# Molecular recognition between a nanobody and enterobactin esterase

The target is enterobactin esterase from Gammaproteobacteria, possibly a single domain of the enzyme: MLRTGSEEWWQTLQGPQCRAVDDAIEVTFWWRDPAGDETHSPRRRVWLYITGVTDHHQNARPQSLTRLPGTDAWSWRTTLSPTWRGSYCFIPSRP

The starting binder is a nanobody of 113 residues: EVQLVESGGGVVQPGGSLRLSCVASRIDIEYDFIAWYRQTPGNQRDWLATILFLNHTIYADSVKGRFTVSRDNAKNTVYLQMNSLRPEDTALYYCRDIHYDYWGQGTLVTVSS

In silico complex, binder last:
């Protein structure tokens, strides 16, 4: 039983968390802010790029993760086709 | 597509209590993180509390001991129990889904004698 955002939880996290829902895969992306929570980190964005989903259209601007308030965790959730193949990356905004 | 609807706001006297509700649709709150915020005119929204997996909760220092967040997965609803209310708790209260970054429309709480 691991509390989300605990040190143990971070150590067990091996990429995005996936859950099958209907005909899709629900995917939760996580990023740990090395500067800590919002009182210590000036970071306002953690950009997420996903092959074929984000930033492949000029009008579909890059997606930012959302900080879990009071913690050093950032997350964003979306659904992907079960047949999706590609990569993703995070680009944290500069302090 | 995701919808969050707050309710339960109203007028109460100082020292009173209120329970706010956040009813979600098109997501299962059991697998999501719901946070409560409040906003006074001319100010940014202030984070108050978040409910996580397994009903783990975190609170802002300003409301610890007075506010309690809980959830009922069968009703897909998150609650904010507010006790020992003060005039400075007067605000528009919002719930927010953290993973999807979606906000409700808010419910007004007024604490006055």
């Amino acid at each position: 039983m691991l509390r989300t955002g605990s040190e143990e939880w971070w150590q067990t996290l091996q990429g995005p968390q996936c859950r099958a829902v209907d005909d899709a895969i629900e995917v939760t992306f996580w990023w740990r802010d090395p500067a800590g929570d919002e009182t210590h980190s000036p970071r306002r964005r953690v950009w997420l790029y996903i092959t074929g989903v984000t930033d492949h259209h000029q009008n579909a601007r890059p997606q930012s993760l959302t900080r879990l308030p009071g913690t050093d965790a950032w997350s964003w959730r979306t659904t992907l086709s079960p047949t999706w193949r590609g990569s993703y990356c995070f680009i944290p905004s500069r302090p | 597509e995701v919808q969050l609807v707050e309710s339960g706001g109203g007028v109460v006297q100082p020292g009173g209590s209120l329970r706010l509700s956040c009813v979600a649709s098109r997501i299962d709150i059991e697998y999501d993180f719901i946070a409560w915020y409040r906003q006074t005119p001319g100010n940014q929204r202030d984070w108050l509390a978040t409910i996580l997996f397994l009903n783990h909760t975190i609170y802002a220092d300003s409301v610890k001991g007075r506010f309690t967040v809980s959830r009922d997965n069968a009703k897909n609803t998150v609650y904010l129990q507010m006790n020992s209310l003060r005039p400075e708790d007067t605000a528009l209260y919002y719930c927010r889904d953290i993973h999807y970054d979606y906000w409700g429309q808010g419910t007004l709480v007024t604490v006055s004698s």

Numbering is sequential along each chain and does not follow an antibody scheme. The site combines a strand surface (R19, E26, T28, W30 and S75 to T78) with two loop segments, M1 to T4 and T66 to T71. At the outset, the binder's CDR1 and CDR3 meet around target R77, CDR2 lies against the target's N-terminus, and all three CDRs touch target L68. Framework residue W47 rests on target P69 and G70.

All structures and binding changes described here come from computational assessment of predicted interfaces, and none is measured. Each design introduces a mutation into the binder and is compared with the parent sequence, the best one found up to that point.

## 1. I98L

I98L is predicted to destabilize the complex. In the parent, this CDR3 isoleucine lies against T66, L68 and P69 of the target loop; with leucine, the model finds no reliable binding arrangement. The side chains are equal in size but branch at different carbons, which suggests that shape matters here. I98 stays.

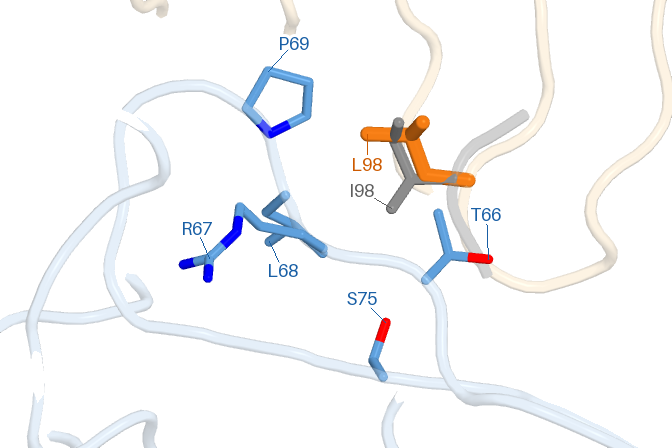
I98L beside target T66, L68 and P69, with the old side chain in gray, the new one in orange and target residues in blue. Each close-up shows one of several predicted models, with close polar atoms joined by dashes; some don't hold up in repeat predictions, and the text doesn't count them.

## 2. F53Y

F53Y is predicted to strengthen binding greatly. The CDR2 phenylalanine only grazes target T4, whereas tyrosine settles against it and hydrogen-bonds to target R77. The added hydroxyl plausibly gives an underused ring a polar anchor. Nearby, binder T50 and I58 gain contact with target L68, while W47 and I98 lose some of their contact with that loop. Y53 enters the parent sequence.

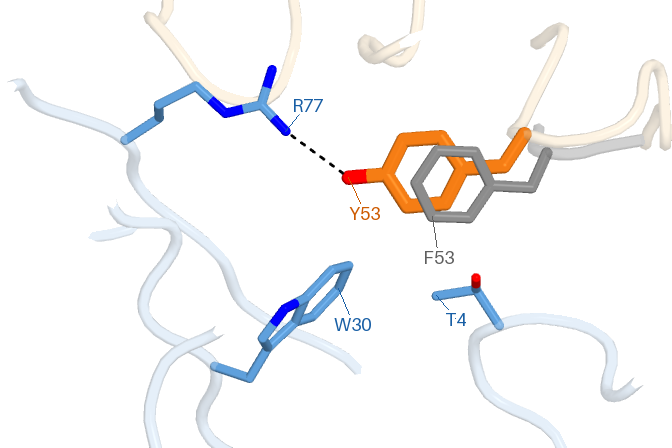
F53Y with target T4, W30 and R77.

## 3. L52Y

L52Y scores far below the parent. The CDR2 leucine makes a hydrophobic contact with target L68, and the tyrosine variant cannot be placed with confidence. A long ring with a polar tip may be too much for the space that leucine fills, and L52 is retained.

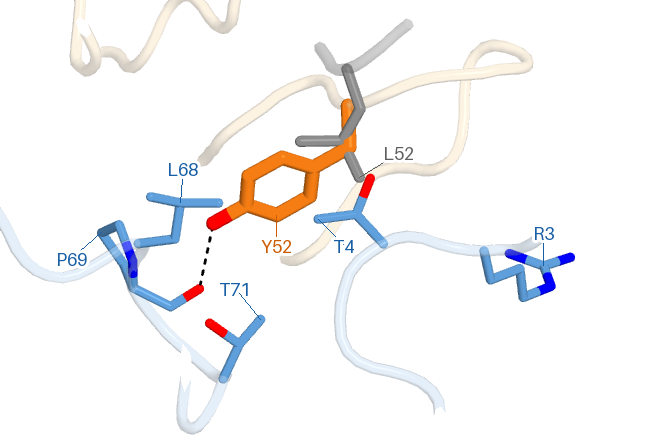
L52Y among target R3, T4, L68, P69 and T71.

## 4. F33W

F33W is predicted to weaken binding severely. In CDR1, phenylalanine already touches target T4, W30 and L68, and tryptophan yields no dependable model of the complex. The likely reason is that these neighbors leave no room for a larger ring system. The parent is unchanged.

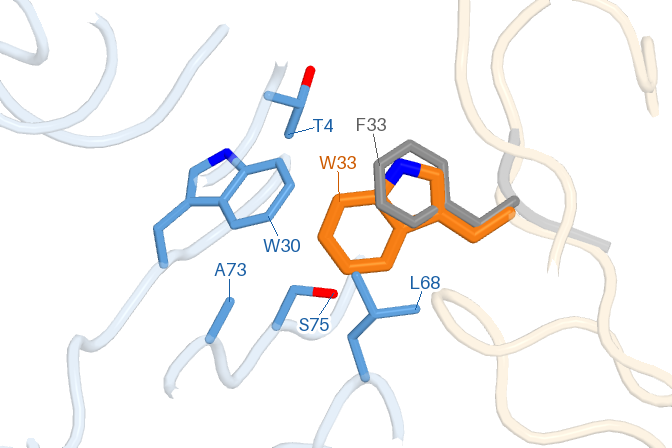
F33W among target T4, W30, L68, A73 and S75.

## 5. H56Y

H56Y scores about level with the parent. Both histidine and tyrosine lie against target R3 from this CDR2 position. Either flat ring can rest along an arginine, so the exchange appears to offer nothing new, and H56 remains.

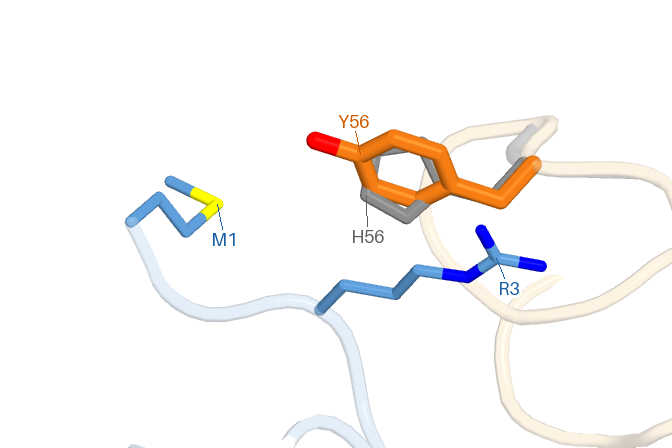
H56Y near target M1 and R3.

## 6. F33L

F33L is predicted to boost binding. Leucine keeps the contact with target L68 but gives up those with T4 and W30. Meanwhile binder Y53 reaches target W30, L52 reaches R3 and W47 regains G70, although I58 leaves L68. Considered alongside the tryptophan result, this suggests a crowded spot where a smaller side chain lets its neighbors settle. L33 is carried forward.

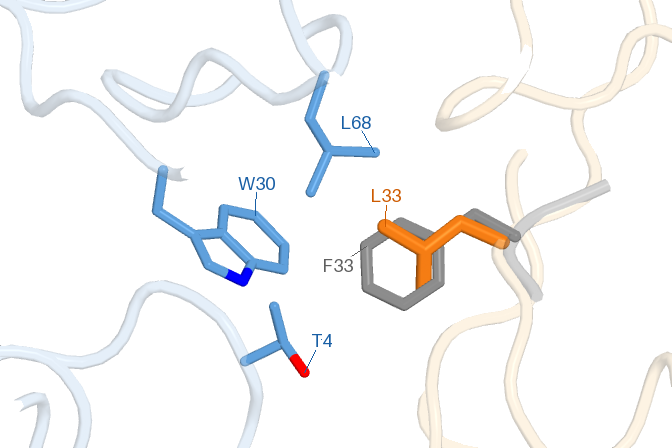
F33L with target T4, W30 and L68.

## 7. L54Y

L54Y scores above the parent. Like leucine, tyrosine at this CDR2 position rests on target M1. The differences lie nearby: binder H56 gains a hydrogen bond to the M1 backbone, and L52 loses contact with target R3. The benefit may come from a better seating of CDR2 against the N-terminus as much as from the ring itself. Y54 joins the parent sequence.

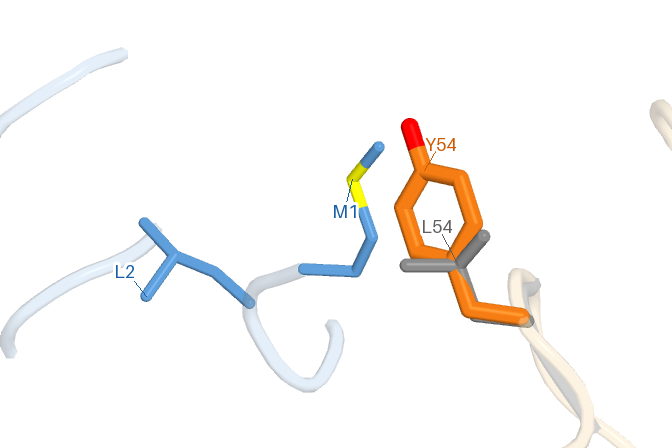
L54Y beside target M1 and L2.

## 8. Y53F

Y53F is predicted to diminish binding. Removing the hydroxyl removes the hydrogen bond to target R77, leaving a ring that only brushes T4, W30 and R77. Binder T50 also loses contact with target L68. This reversal supports the idea that the hydroxyl is what makes the position useful, and Y53 is kept.

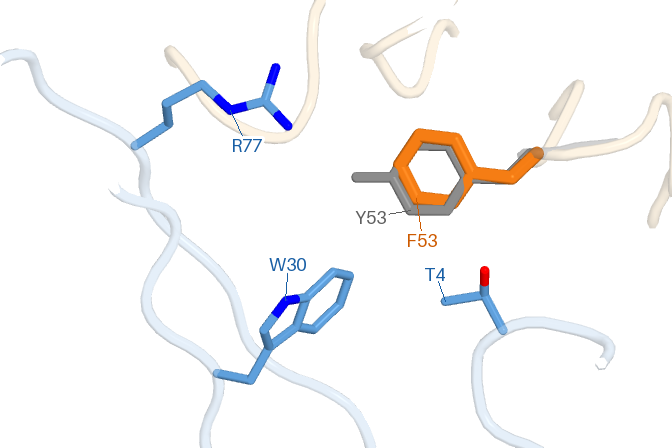
Y53F with target T4, W30 and R77.

## 9. I98S

I98S is predicted to destabilize the complex markedly. Isoleucine covers target T66 and L68, while the serine variant has no trustworthy docked structure. A small polar side chain presumably leaves this nonpolar contact unfilled. The parent keeps I98.

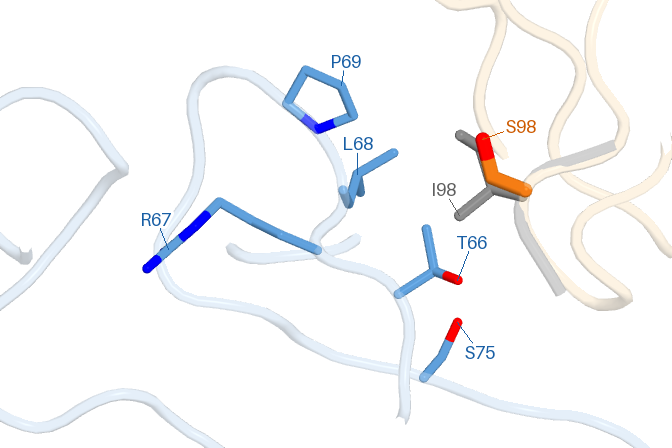
I98S near target T66, L68 and P69, with the variant superimposed on the parent's pose.

## 10. Y31T

Y31T leaves predicted binding essentially unchanged. In CDR1, tyrosine leans on target R19, and threonine hydrogen-bonds to it instead. Both keep the backbone hydrogen bond to target R77, though the T50 contact with target L68 lapses in the variant. One way of engaging R19 seems to substitute for the other, and Y31 stays.

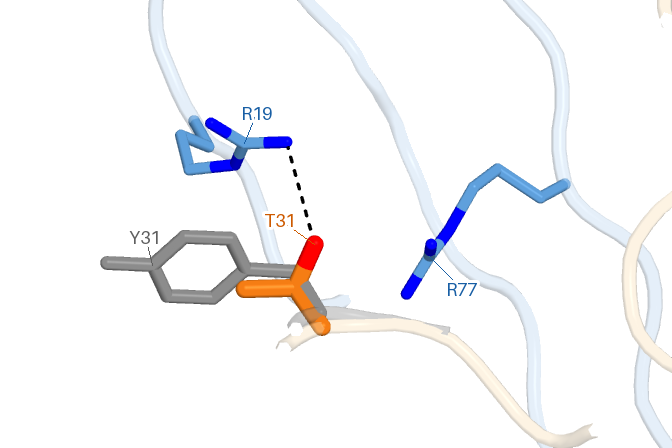
Y31T with target R19 and R77.

## 11. L33F

L33F scores below the parent. Phenylalanine recovers its contacts with target T4 and W30, and binder I58 returns to target L68. However, binder H56 loses its hydrogen bond to the target's M1 backbone, and H99 loses one to R77. The larger side chain touches more of the target but appears to disturb polar contacts elsewhere, so L33 is retained.

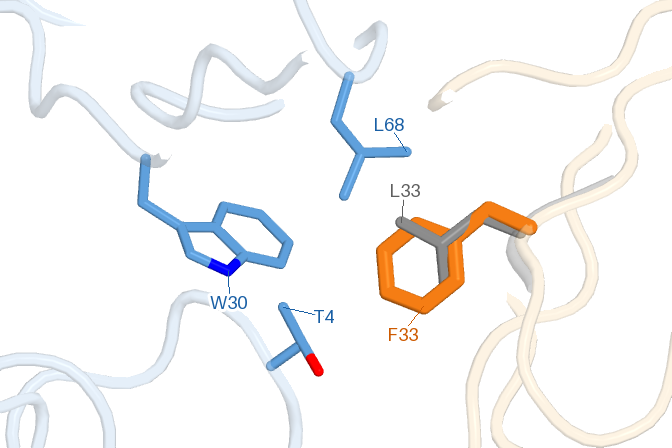
L33F with target T4, W30 and L68.

## 12. T50G

T50G makes little difference to predicted binding. Glycine gives up this CDR2 threonine's contact with target L68, and the hydrogen bonds from binder H56 to target M1 and from Y100 to target E26 also disappear. New contacts, from binder L52 to target R3 and from I58 to target G70, may compensate. T50 looks dispensable but remains in the parent.

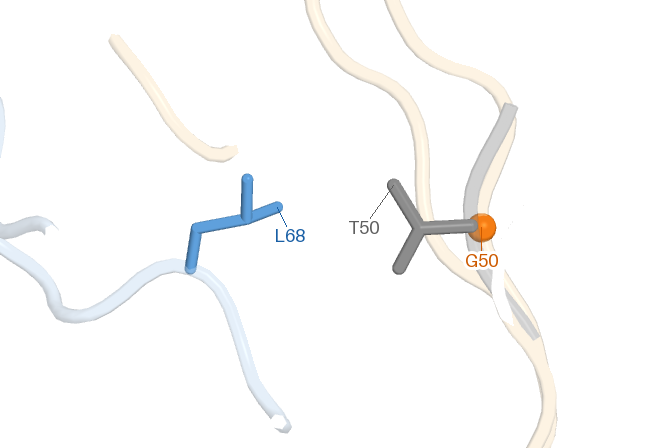
T50G beside target L68.

## 13. D32F

D32F is predicted to weaken binding sharply. The CDR1 aspartate forms a salt bridge with target R77, which phenylalanine hardly reaches. Binder Y100 also loses its bond to target E26, and T50 its contact with L68. Since both of those losses are tolerated in T50G, the missing charge pair is the likelier cause. D32 is kept.

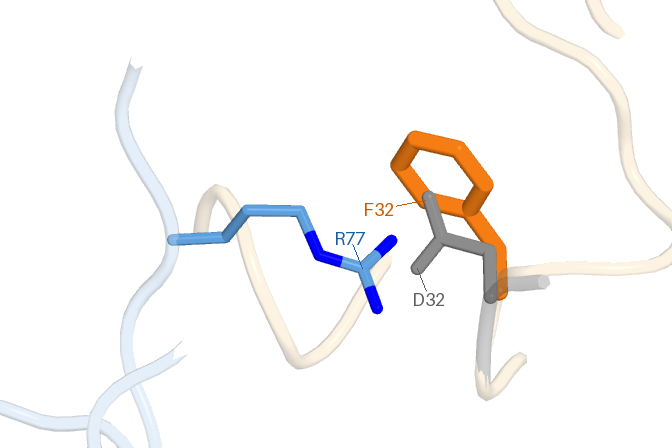
D32F beside target R77.

## 14. D32Y

D32Y scores well below the parent, by a wide margin. Tyrosine makes only glancing contact with target E26 and R77, and the same Y100 and T50 contacts are lost. A hydroxyl on a bulky ring apparently cannot replace a compact, negatively charged carboxylate next to the arginine. Aspartate again stays.

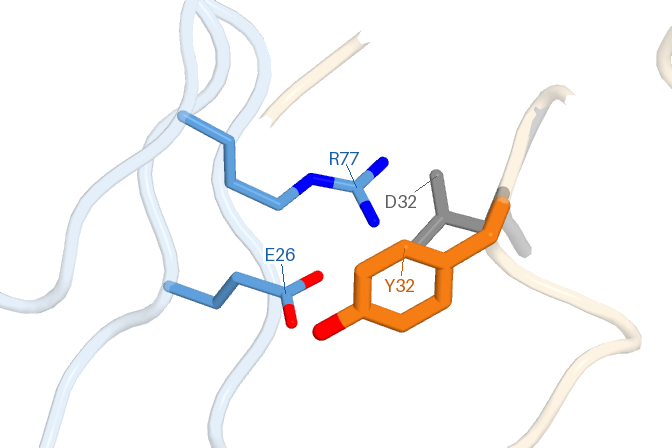
D32Y with target E26 and R77.

## 15. I98F

I98F is predicted to diminish binding greatly. Phenylalanine keeps the contacts with target T66 and L68 and adds R67, while binder L52 picks up target R3. These contacts alone do not explain the decline. With leucine and serine also scoring lower, the position seems to need isoleucine's particular shape, and I98 is retained.

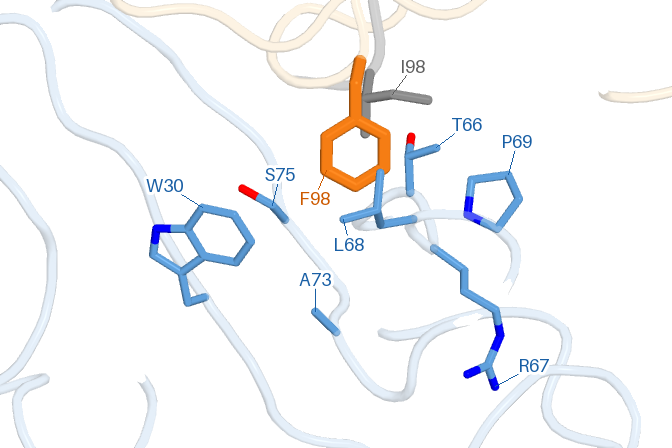
I98F near target W30, T66, R67, L68 and P69.

## 16. H99W

H99W is predicted to destabilize the complex severely. This CDR3 histidine nestles against target T28, W30 and R77, hydrogen-bonds to S75 and R77, and pairs backbone to backbone with R77. No convincing complex emerges with tryptophan, which is probably too large and lacks imidazole's ability to both donate and accept hydrogen bonds. H99 remains.

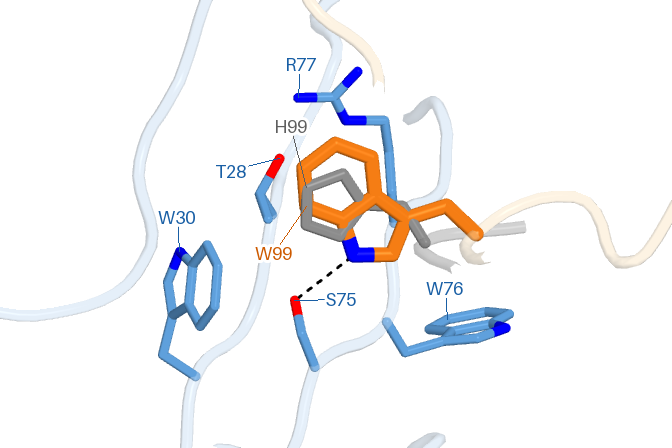
H99W among target T28, W30, S75, W76 and R77.

## 17. I58F

I58F falls far below the parent in score. The CDR2 isoleucine only skims target R3, P69 and T71, whereas phenylalanine presses on T71. Binder H56 and T57 lose their hydrogen bonds to target M1 and R3, and T50 leaves L68. The ring may gain its own contact by levering CDR2 away from the N-terminus. I58 stays.

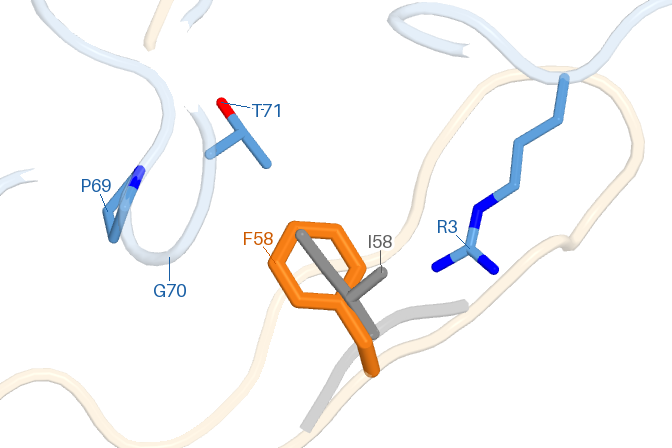
I58F with target R3, P69, G70 and T71.

## 18. Y54G

Y54G scores on a par with the parent. Tyrosine's packing against target M1 dwindles to a faint touch with glycine, so that packing seems to contribute little. The earlier gain from L54Y may instead reflect the removal of leucine, though the contacts do not settle this. Y54 is kept.

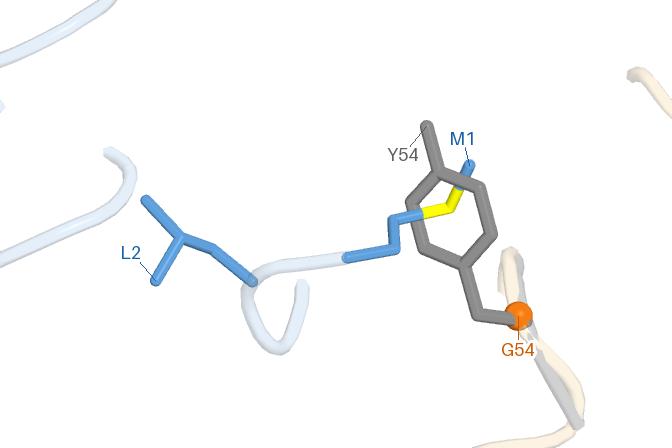
Y54G beside target M1 and L2.

## The resulting design

The best design is F33L + F53Y + L54Y. It scores far above the starting nanobody, and its interface is predicted with confidence.

Its sequence is: EVQLVESGGGVVQPGGSLRLSCVASRIDIEYDLIAWYRQTPGNQRDWLATILYYNHTIYADSVKGRFTVSRDNAKNTVYLQMNSLRPEDTALYYCRDIHYDYWGQGTLVTVSS

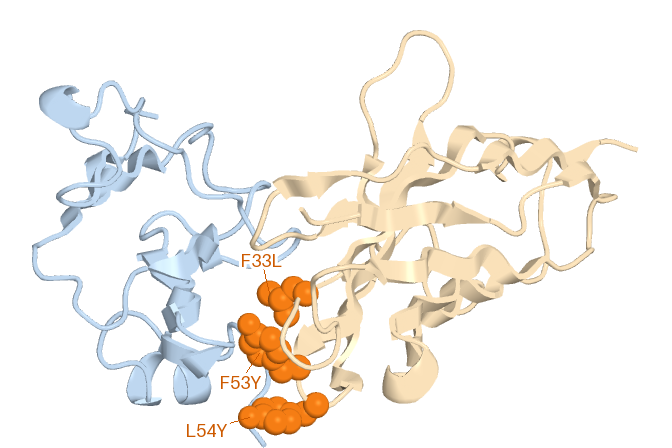
The final complex, with the target in pale blue, the binder in pale orange and the side chains that differ from the start as orange spheres.

## What the target asks of a binder

The predictions favor a polar network centered on target R77. Binder D32 supplies the negative charge, Y53 a hydroxyl, and H99 a compact hydrogen-bonding ring that also reaches target S75. The backbones of binder residues 31 and 99 bond to the same arginine, and Y100 lies against it while bonding to target E26.

Around target L68, the predictions favor aliphatic side chains of moderate size: leucine at binder positions 33 and 52, and isoleucine specifically at 98. Toward the target's N-terminus, they favor keeping CDR2 seated, with T57 bonded to target R3 and no extra bulk at 58. Binder positions 31, 50, 54 and 56 each tolerate a substitution, although tyrosine is preferred over leucine at 54.

The changes to avoid are replacing the charge at 32 with a ring, removing the hydroxyl at 53, shrinking 98 to a small polar residue, and putting larger aromatics at 33, 52, 58, 98 or 99. In these models, a side chain that touches more of the target is often less valuable than one that fits and leaves its neighbors' bonds intact.